Mutating a nanobody against plastocyanin

The target is plastocyanin from Pyrinomonas, possibly a single domain of the protein.

Target sequence: MNFKLSLASLMLMVSMTAAAMPVQKAPRKKRRTLVANVAMTNFEFKPKELHVKAGTTVVWTDEEGTHQVTSDDGRSFSSPTLNPGQTFRHRFTKTGRYPYYCSFHGGKGGSGMSGVIIVER

Starting nanobody, numbered sequentially along the chain: QVQLQESGGGLVQPGGSLRLSCAASGDFIELITVGWYRQAPGHQRELVAVKITKRPPEYTESVKGRFTISRDNARKMVYLQMNSLKPEDTAVYYCNAVAKRRRGGVPVPDHYWGQGTQVTVSS

Here is the predicted structure of the unmutated complex.
Amino acid sequence: MNFKLSLASLMLMVSMTAAAMPVQKAPRKKRRTLVANVAMTNFEFKPKELHVKAGTTVVWTDEEGTHQVTSDDGRSFSSPTLNPGQTFRHRFTKTGRYPYYCSFHGGKGGSGMSGVIIVER
Amino acid sequence: QVQLQESGGGLVQPGGSLRLSCAASGDFIELITVGWYRQAPGHQRELVAVKITKRPPEYTESVKGRFTISRDNARKMVYLQMNSLKPEDTAVYYCNAVAKRRRGGVPVPDHYWGQGTQVTVSS
Repeated sequence: MNFKLSLASLMLMVSMTAAAMPVQKAPRKKRRTLVANVAMTNFEFKPKELHVKAGTTVVWTDEEGTHQVTSDDGRSFSSPTLNPGQTFRHRFTKTGRYPYYCSFHGGKGGSGMSGVIIVER
Repeated sequence: QVQLQESGGGLVQPGGSLRLSCAASGDFIELITVGWYRQAPGHQRELVAVKITKRPPEYTESVKGRFTISRDNARKMVYLQMNSLKPEDTAVYYCNAVAKRRRGGVPVPDHYWGQGTQVTVSS
């Protein structure tokens, strides 16, 4: 067995990892969860306009009042009723513009308590 | 179709009171949510007060304790009692409602706005 053996091993361990295996890129278990936040407070979505990359999960957090999140198209996303401390999550995978509103304090077309998620490449 | 018409605006001195009224008319089953918004020159329209059916009324922080939203369902009226008025309350006030309509077989909630009524608070 060669000196390359691990004997001085504690001191040479570092070098072993580099040479023989391609330090193949360790497969990064690359599960990066992209998360963006929208607060619901003072009868607003904050930010009102949010830009995210495709694959981002948007988290709406109710900080004050009773709210609900519904996409203008009525089918892309819709939350249950939310109370302070509760959240709603939706992952956006396709690029596009997703206007939405609170069914209690807003309406379609940017009326009242409303916002937009803009999903980019 | 639902129409909202505000009334009761005017000029008042600081510390004074006004009561705004909003008459709802048209073909609807019920008002699910009623509210008041205001817009001062150069500012965005902001929520003032809202009343969701079967829930406590909610107010923006600057009017808590001074303003009271109420409604009379039998008369299809929405009110905003404004007490202890301040110059910063000067704005056009808009009535807002979410109504369930009778049309289309299935009621669909939709938003409606009034034309606005001016409230001016100045010495």

All structures and outcomes here are computed rather than measured, so the real molecules may behave differently.

Problem 1. The starting nanobody has no reliable placement on the target, so its contacts are unknown. What happens when E58D shortens an acidic side chain in CDR2?

Solution. The variant is predicted to bind worse. It also lacks a reliable placement, leaving no contacts to explain the result. The starting sequence remains the best design so far.

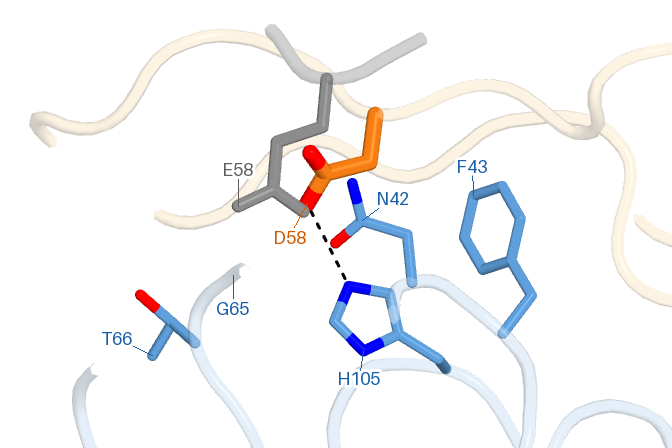
E58D near target Phe43, Thr66 and His105, with the old side chain in gray, the new one in orange and target residues in blue. Each close-up shows one of several predicted models, with close polar atoms joined by dashes; only those that persist from model to model count as bonds in the text.

Problem 2. E58V removes that charge, while V98A trims a side chain in CDR3. Neither original residue has known contacts. How does the pair fare?

Solution. Predicted binding is worse, and both mutations are dropped. The complex is still uncertain, and their effects cannot be separated.

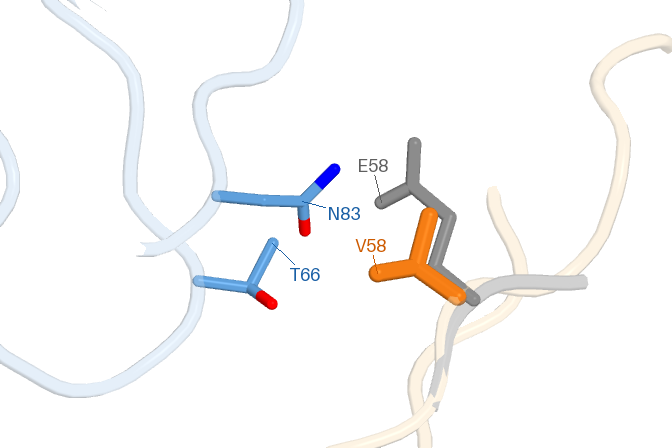
E58V near target Thr66 and Asn83, with the earlier binder overlaid on the new pose.

Problem 3. What if E58V is paired with H111N, which puts a short amide in place of a CDR3 histidine whose partners are also unknown?

Solution. This pair, too, is predicted to bind worse. No dependable binding mode emerges to say why, and the starting sequence stays.

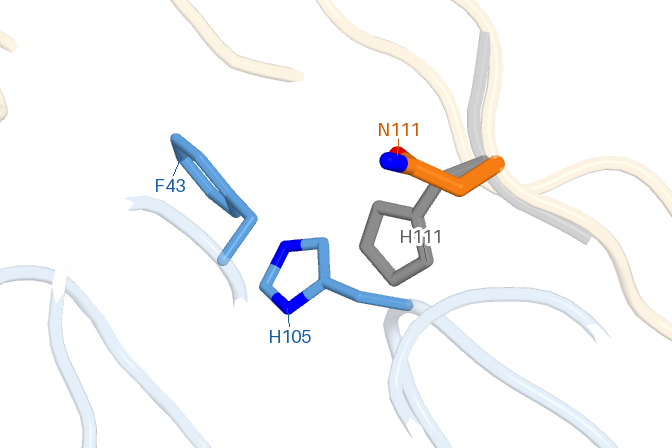
H111N near target Phe43 and His105, with the earlier binder overlaid on the new pose.

Problem 4. R55K exchanges one positive residue for another in CDR2, and H111Q puts a longer amide in CDR3. With no contacts known for either old residue, what would you expect?

Solution. The variant is predicted to bind far better and becomes the best design so far. It now has a defined placement: binder Lys55 rests against target Thr66, and binder Gln111 hydrogen-bonds to the backbone of target Ser103 and Gly106. Glutamine may have the reach and geometry to anchor this loop, though the gain belongs to the two mutations together.

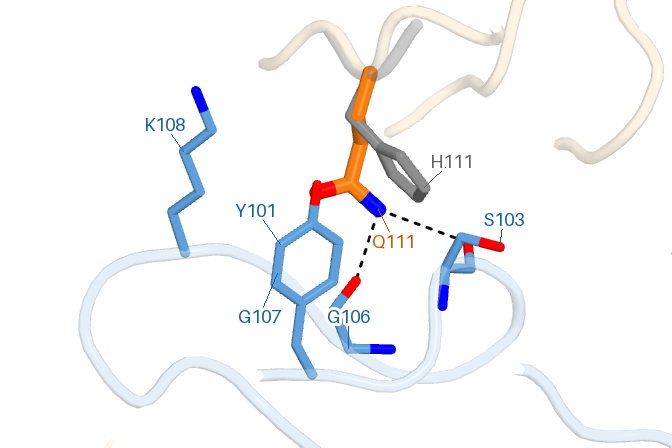
H111Q near target Tyr101, Ser103 and Gly106, with the earlier binder overlaid on the new pose.

Problem 5. Ile52 in CDR2 packs against target Phe104. Does I52L, which keeps the size but moves the branch point, make a difference?

Solution. It is predicted to bind far worse, so Ile52 stays. The placement becomes uncertain, suggesting that side-chain shape matters beside this aromatic ring, beyond hydrophobicity alone.

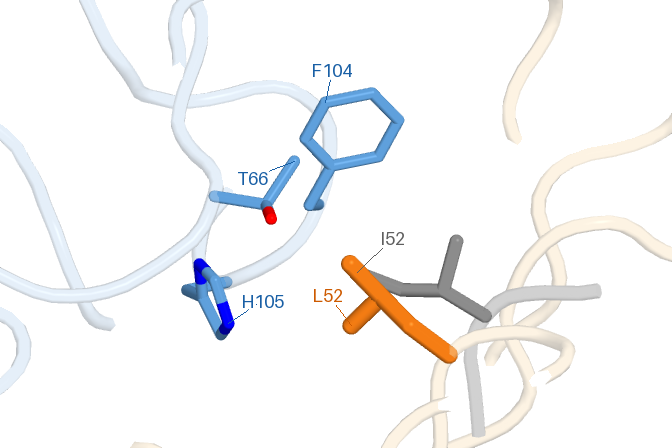
I52L beside target Thr66, Phe104 and His105.

Problem 6. Binder Lys55 lies against target Thr66. What follows when K55G removes its side chain?

Solution. Far worse binding is predicted, and lysine is kept. The variant has no well-defined position on the target. Losing the Thr66 contact could be responsible, as could the flexibility that glycine adds to CDR2.

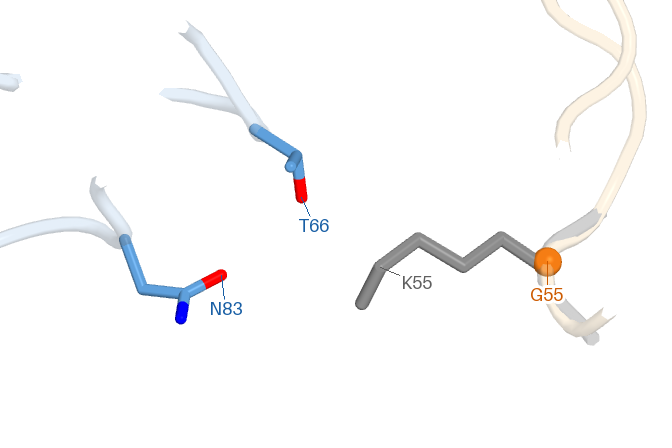
K55G near target Thr66 and Asn83, with the variant overlaid on the earlier pose.

Problem 7. Thr33 in CDR1 and Ile52 in CDR2 both contact target Phe104. T33I makes the first larger and nonpolar, and I52M makes the second longer and more flexible. What is the result?

Solution. Together they are predicted to make binding far worse, and neither is kept. The complex can no longer be modelled with confidence. Packing around Phe104 may be disturbed by either mutation or both.

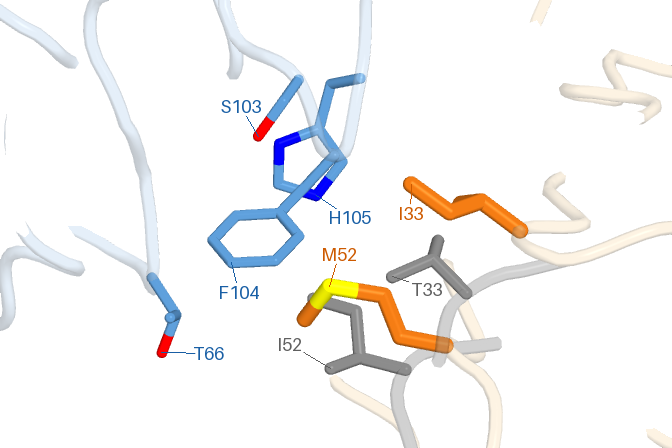
T33I and I52M near target Thr66, Ser103, Phe104 and His105.

Problem 8. Binder Gln111 hydrogen-bonds to the backbone of target Ser103 and Gly106. How does Q111Y, which offers an aromatic ring and a hydroxyl, compare?

Solution. The tyrosine variant is predicted to bind far worse, and its placement is unreliable. A bulky, rigid ring probably cannot reproduce the bonds of an amide that both donates and accepts them. Gln111 stays.

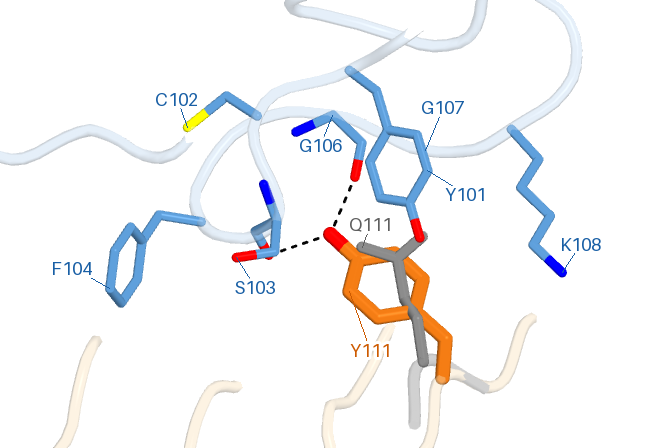
Q111Y beside target Tyr101, Ser103, Phe104 and Gly106.

Problem 9. In CDR2, Ile52 sits against target Phe104 and Tyr59 only grazes target Phe43. What happens when I52L is combined with Y59M?

Solution. Binding is predicted to be far worse, and the pair is discarded. Leu52 still meets Phe104 and Met59 still brushes Phe43, so the contacts do not explain the loss. Round 5 suggests that I52L could be enough to cause it.

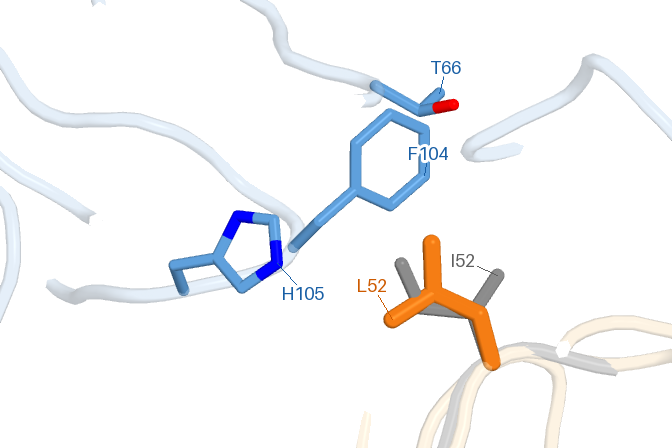
I52L near target Thr66, Phe104 and His105, with the earlier binder overlaid on the new pose.

Problem 10. Binder Thr33 touches the ring of target Phe104. What does T33A, which leaves only a methyl group, do?

Solution. This variant is predicted to bind better and becomes the best design so far. Ala33 keeps the Phe104 contact, and binder Pro109 now meets target Gln68. Binder Tyr37 loses a hydrogen bond to the backbone of target His105, and binder Trp113 leaves target Ser111. A small nonpolar side chain may let the ring settle more comfortably, shifting the interface around it.

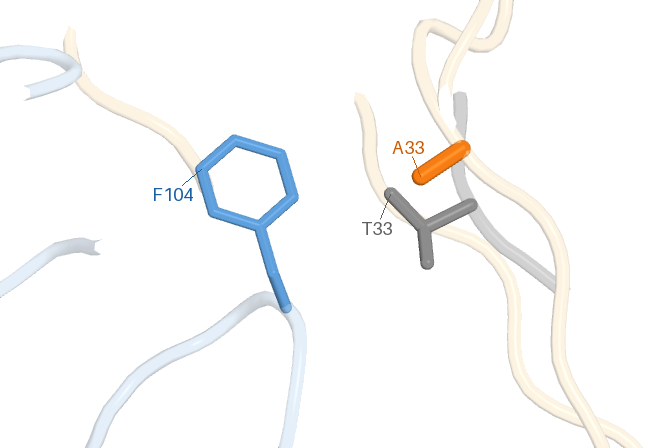
T33A beside target Phe104.

Problem 11. Ile32 in CDR1 packs against target Phe104, while Asn96 in CDR3 has no consistent partner. How do I32T and N96H perform together?

Solution. They are predicted to weaken binding and are not carried forward. Binder His96 and Tyr37 gain hydrogen bonds to the backbone of target Ser103 and His105, respectively, but Thr32 hardly reaches Phe104. The lost hydrophobic packing may outweigh the new bonds, although neither mutation is tested alone.

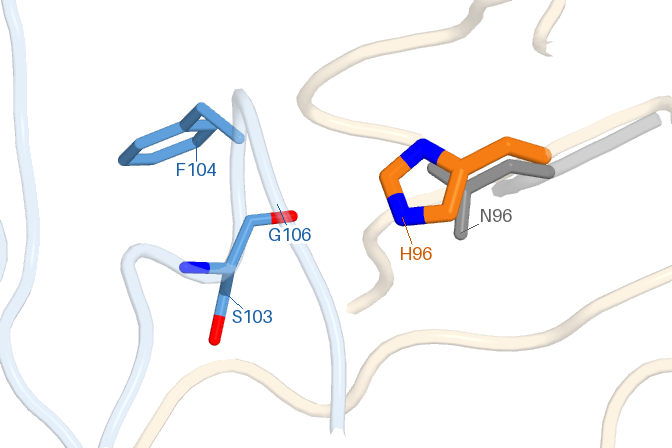
N96H near target Ser103, Phe104 and Gly106.

Problem 12. Binder Val98 makes only light contact with target Ser103 and Phe104. What is the effect of V98A on its own?

Solution. The design is predicted to bind worse, so valine stays. Ala98 skims only Ser103. Binder Pro109 loses target Gln68, while binder Tyr37 regains its bond to the backbone of target His105. Valine's bulk may help position CDR3.

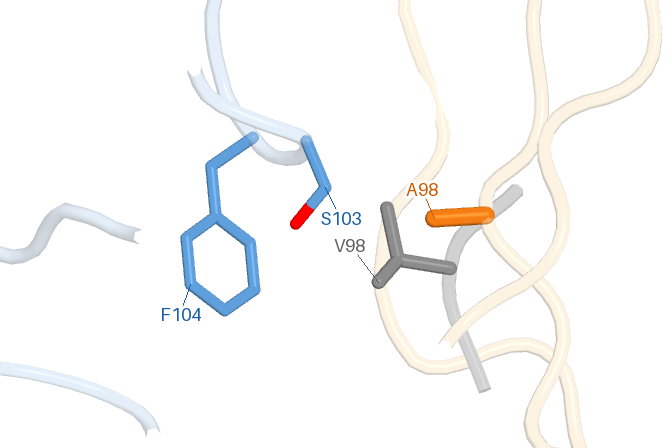
V98A beside target Ser103 and Phe104.

Problem 13. Binder Tyr59 has just a glancing contact with target Phe43. What comes of replacing its ring with a branched aliphatic group through Y59L?

Solution. The prediction is for far worse binding, with no trustworthy placement, and tyrosine is retained. So faint a contact does not account for the loss. The ring may instead support the nanobody's own structure around CDR2.

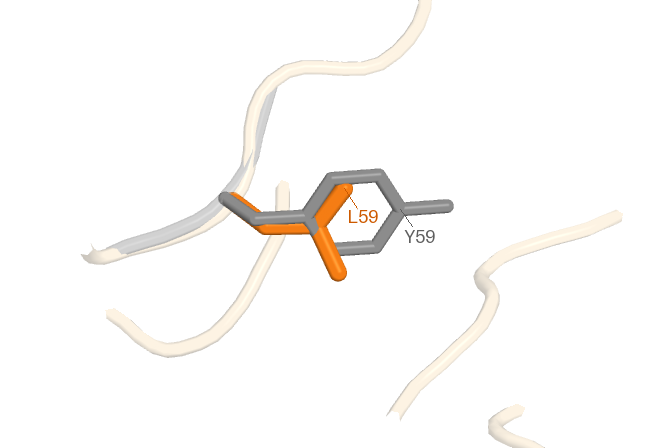
Y59L overlaid on the earlier pose, with no target residue near enough to be drawn.

Problem 14. Val50 in CDR2 lightly touches target Phe104 and His105. How does adding one carbon with V50L affect the design?

Solution. With leucine, the nanobody is predicted to bind far worse and loses its defined placement. Val50 stays. A light contact need not mean spare room, and this site may require valine's compact shape.

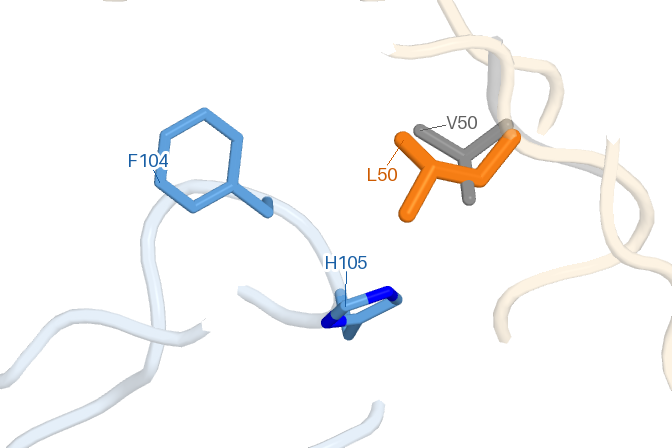
V50L near target Phe104 and His105, with the variant overlaid on the earlier pose.

Problem 15. Ala99 in CDR3 makes no lasting contact with the target. What happens when A99R introduces a long, positively charged side chain?

Solution. Better binding is predicted, making this the best design so far. Arg99 has no regular target partner either, but binder Pro107 now packs against target Pro80. The benefit may be indirect, through a change in the shape of CDR3.

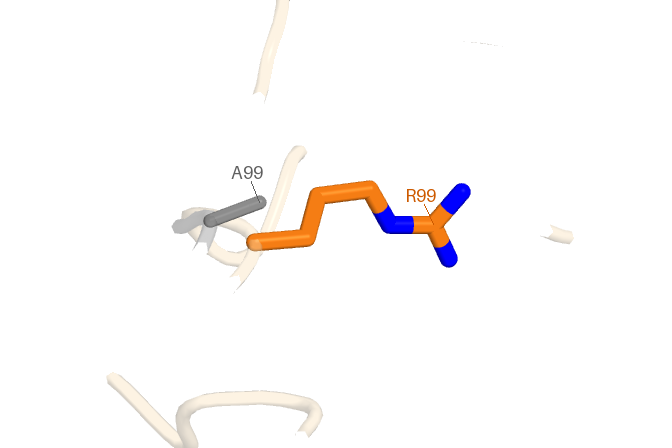
A99R, with no target residue near enough to be drawn.

Problem 16. Binder Val98 now rests against target Ser103. What does the much larger side chain of V98Y bring?

Solution. The variant is predicted to bind about as well, and Val98 is kept. Tyr98 contacts target Ser103 and Phe104, while target His105 gains packing from binder Val50 and a backbone hydrogen bond from binder Tyr37. However, binder Lys55 loses a hydrogen bond to target Asn83, and binder Pro107 and Pro109 part from target Pro80 and Gln68. The gains and losses appear to cancel.

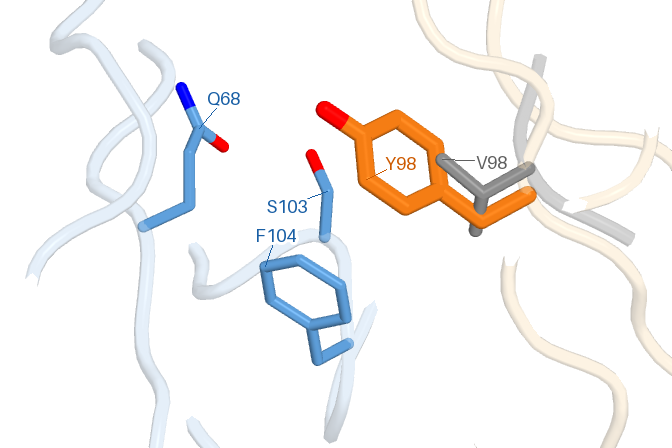
V98Y near target Gln68, Ser103 and Phe104.

Problem 17. Binder Val50 still just reaches target Phe104 and His105. How does V50E, which places a negative charge there, fare?

Solution. It is predicted to bind far worse and is set aside. The binding mode becomes uncertain, as it does with leucine. Both replacements are longer than valine, which suggests limited space, and burying a charge could add a further cost.

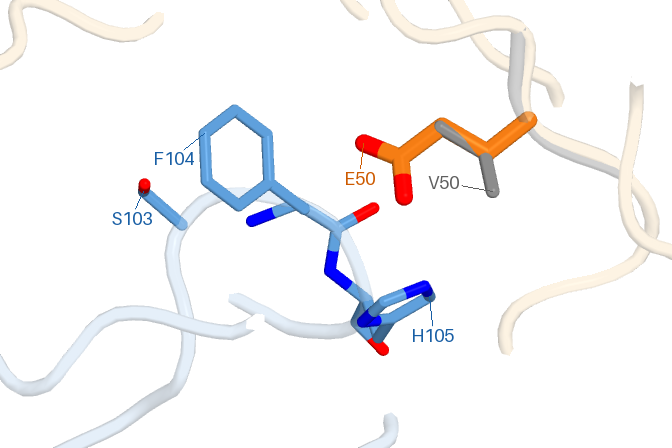
V50E near target Ser103, Phe104 and His105, with the variant overlaid on the earlier pose.

Problem 18. Binder Gln111 packs against target Tyr101 and Ser103 and hydrogen-bonds to the backbone of Ser103 and Gly106. What if Q111H restores the original histidine?

Solution. The design is predicted to bind worse, so glutamine stays. His111 keeps the packing and the Ser103 bond but loses the bond to Gly106. This isolates a benefit of glutamine, probably its ability to bridge both backbone sites.

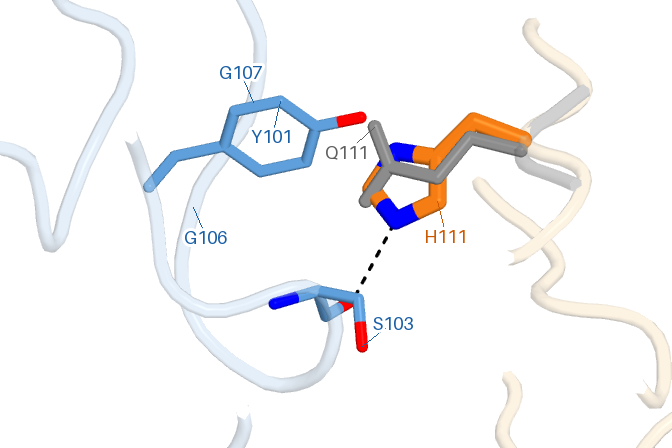
Q111H beside target Tyr101, Ser103, Gly106 and Gly107.

The best design overall comes from round 15. It carries T33A, R55K, A99R and H111Q, has a confidently modelled interface, and is predicted to bind far better than the starting nanobody.

Final sequence: QVQLQESGGGLVQPGGSLRLSCAASGDFIELIAVGWYRQAPGHQRELVAVKITKKPPEYTESVKGRFTISRDNARKMVYLQMNSLKPEDTAVYYCNAVRKRRRGGVPVPDQYWGQGTQVTVSS

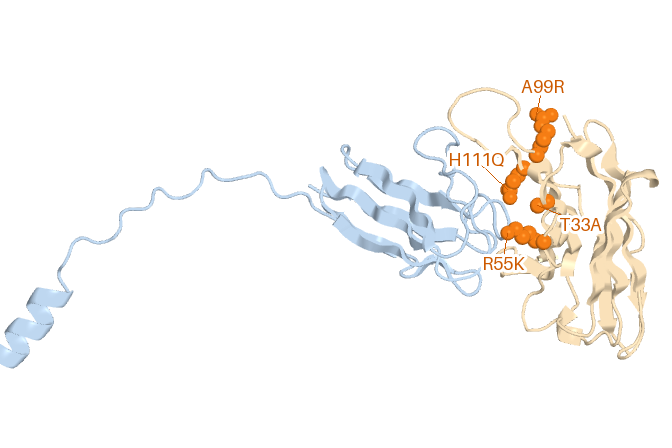
The final complex, with the target in pale blue, the binder in pale orange and side chains that differ from the start as orange spheres.

The predictions favor a binder that fits closely around the target loop from Ser103 to Gly106. Target Phe104 is best met by nonpolar side chains of particular shapes: isoleucine at binder positions 32 and 52 and a small alanine at 33. The loop's backbone suits glutamine at binder position 111, which bonds to both Ser103 and Gly106. At binder position 98, valine is enough, with tyrosine offering no net gain and alanine doing worse.

Around this core, binder Lys55 hydrogen-bonds to target Thr66 and Asn83, and binder Glu58 touches target Phe43 and bonds to His105. Binder Pro107 and Pro109 reach target Pro80 and Gln68, and arginine is favored at binder position 99 despite having no steady contact. The framework also takes part, though it is untested by mutation: Tyr37 meets target His105 and Gly106, Leu47 meets target Phe43 and His105, and Arg45 meets target Ser111 and Gly112.

In the binder, the predictions argue against longer side chains at 50, leucine at 52 or 59, glycine at 55 and aromatic rings at 111. They also favor judging the interface as a whole, since an added hydrogen bond can accompany a worse design and a residue with little contact can be hard to replace.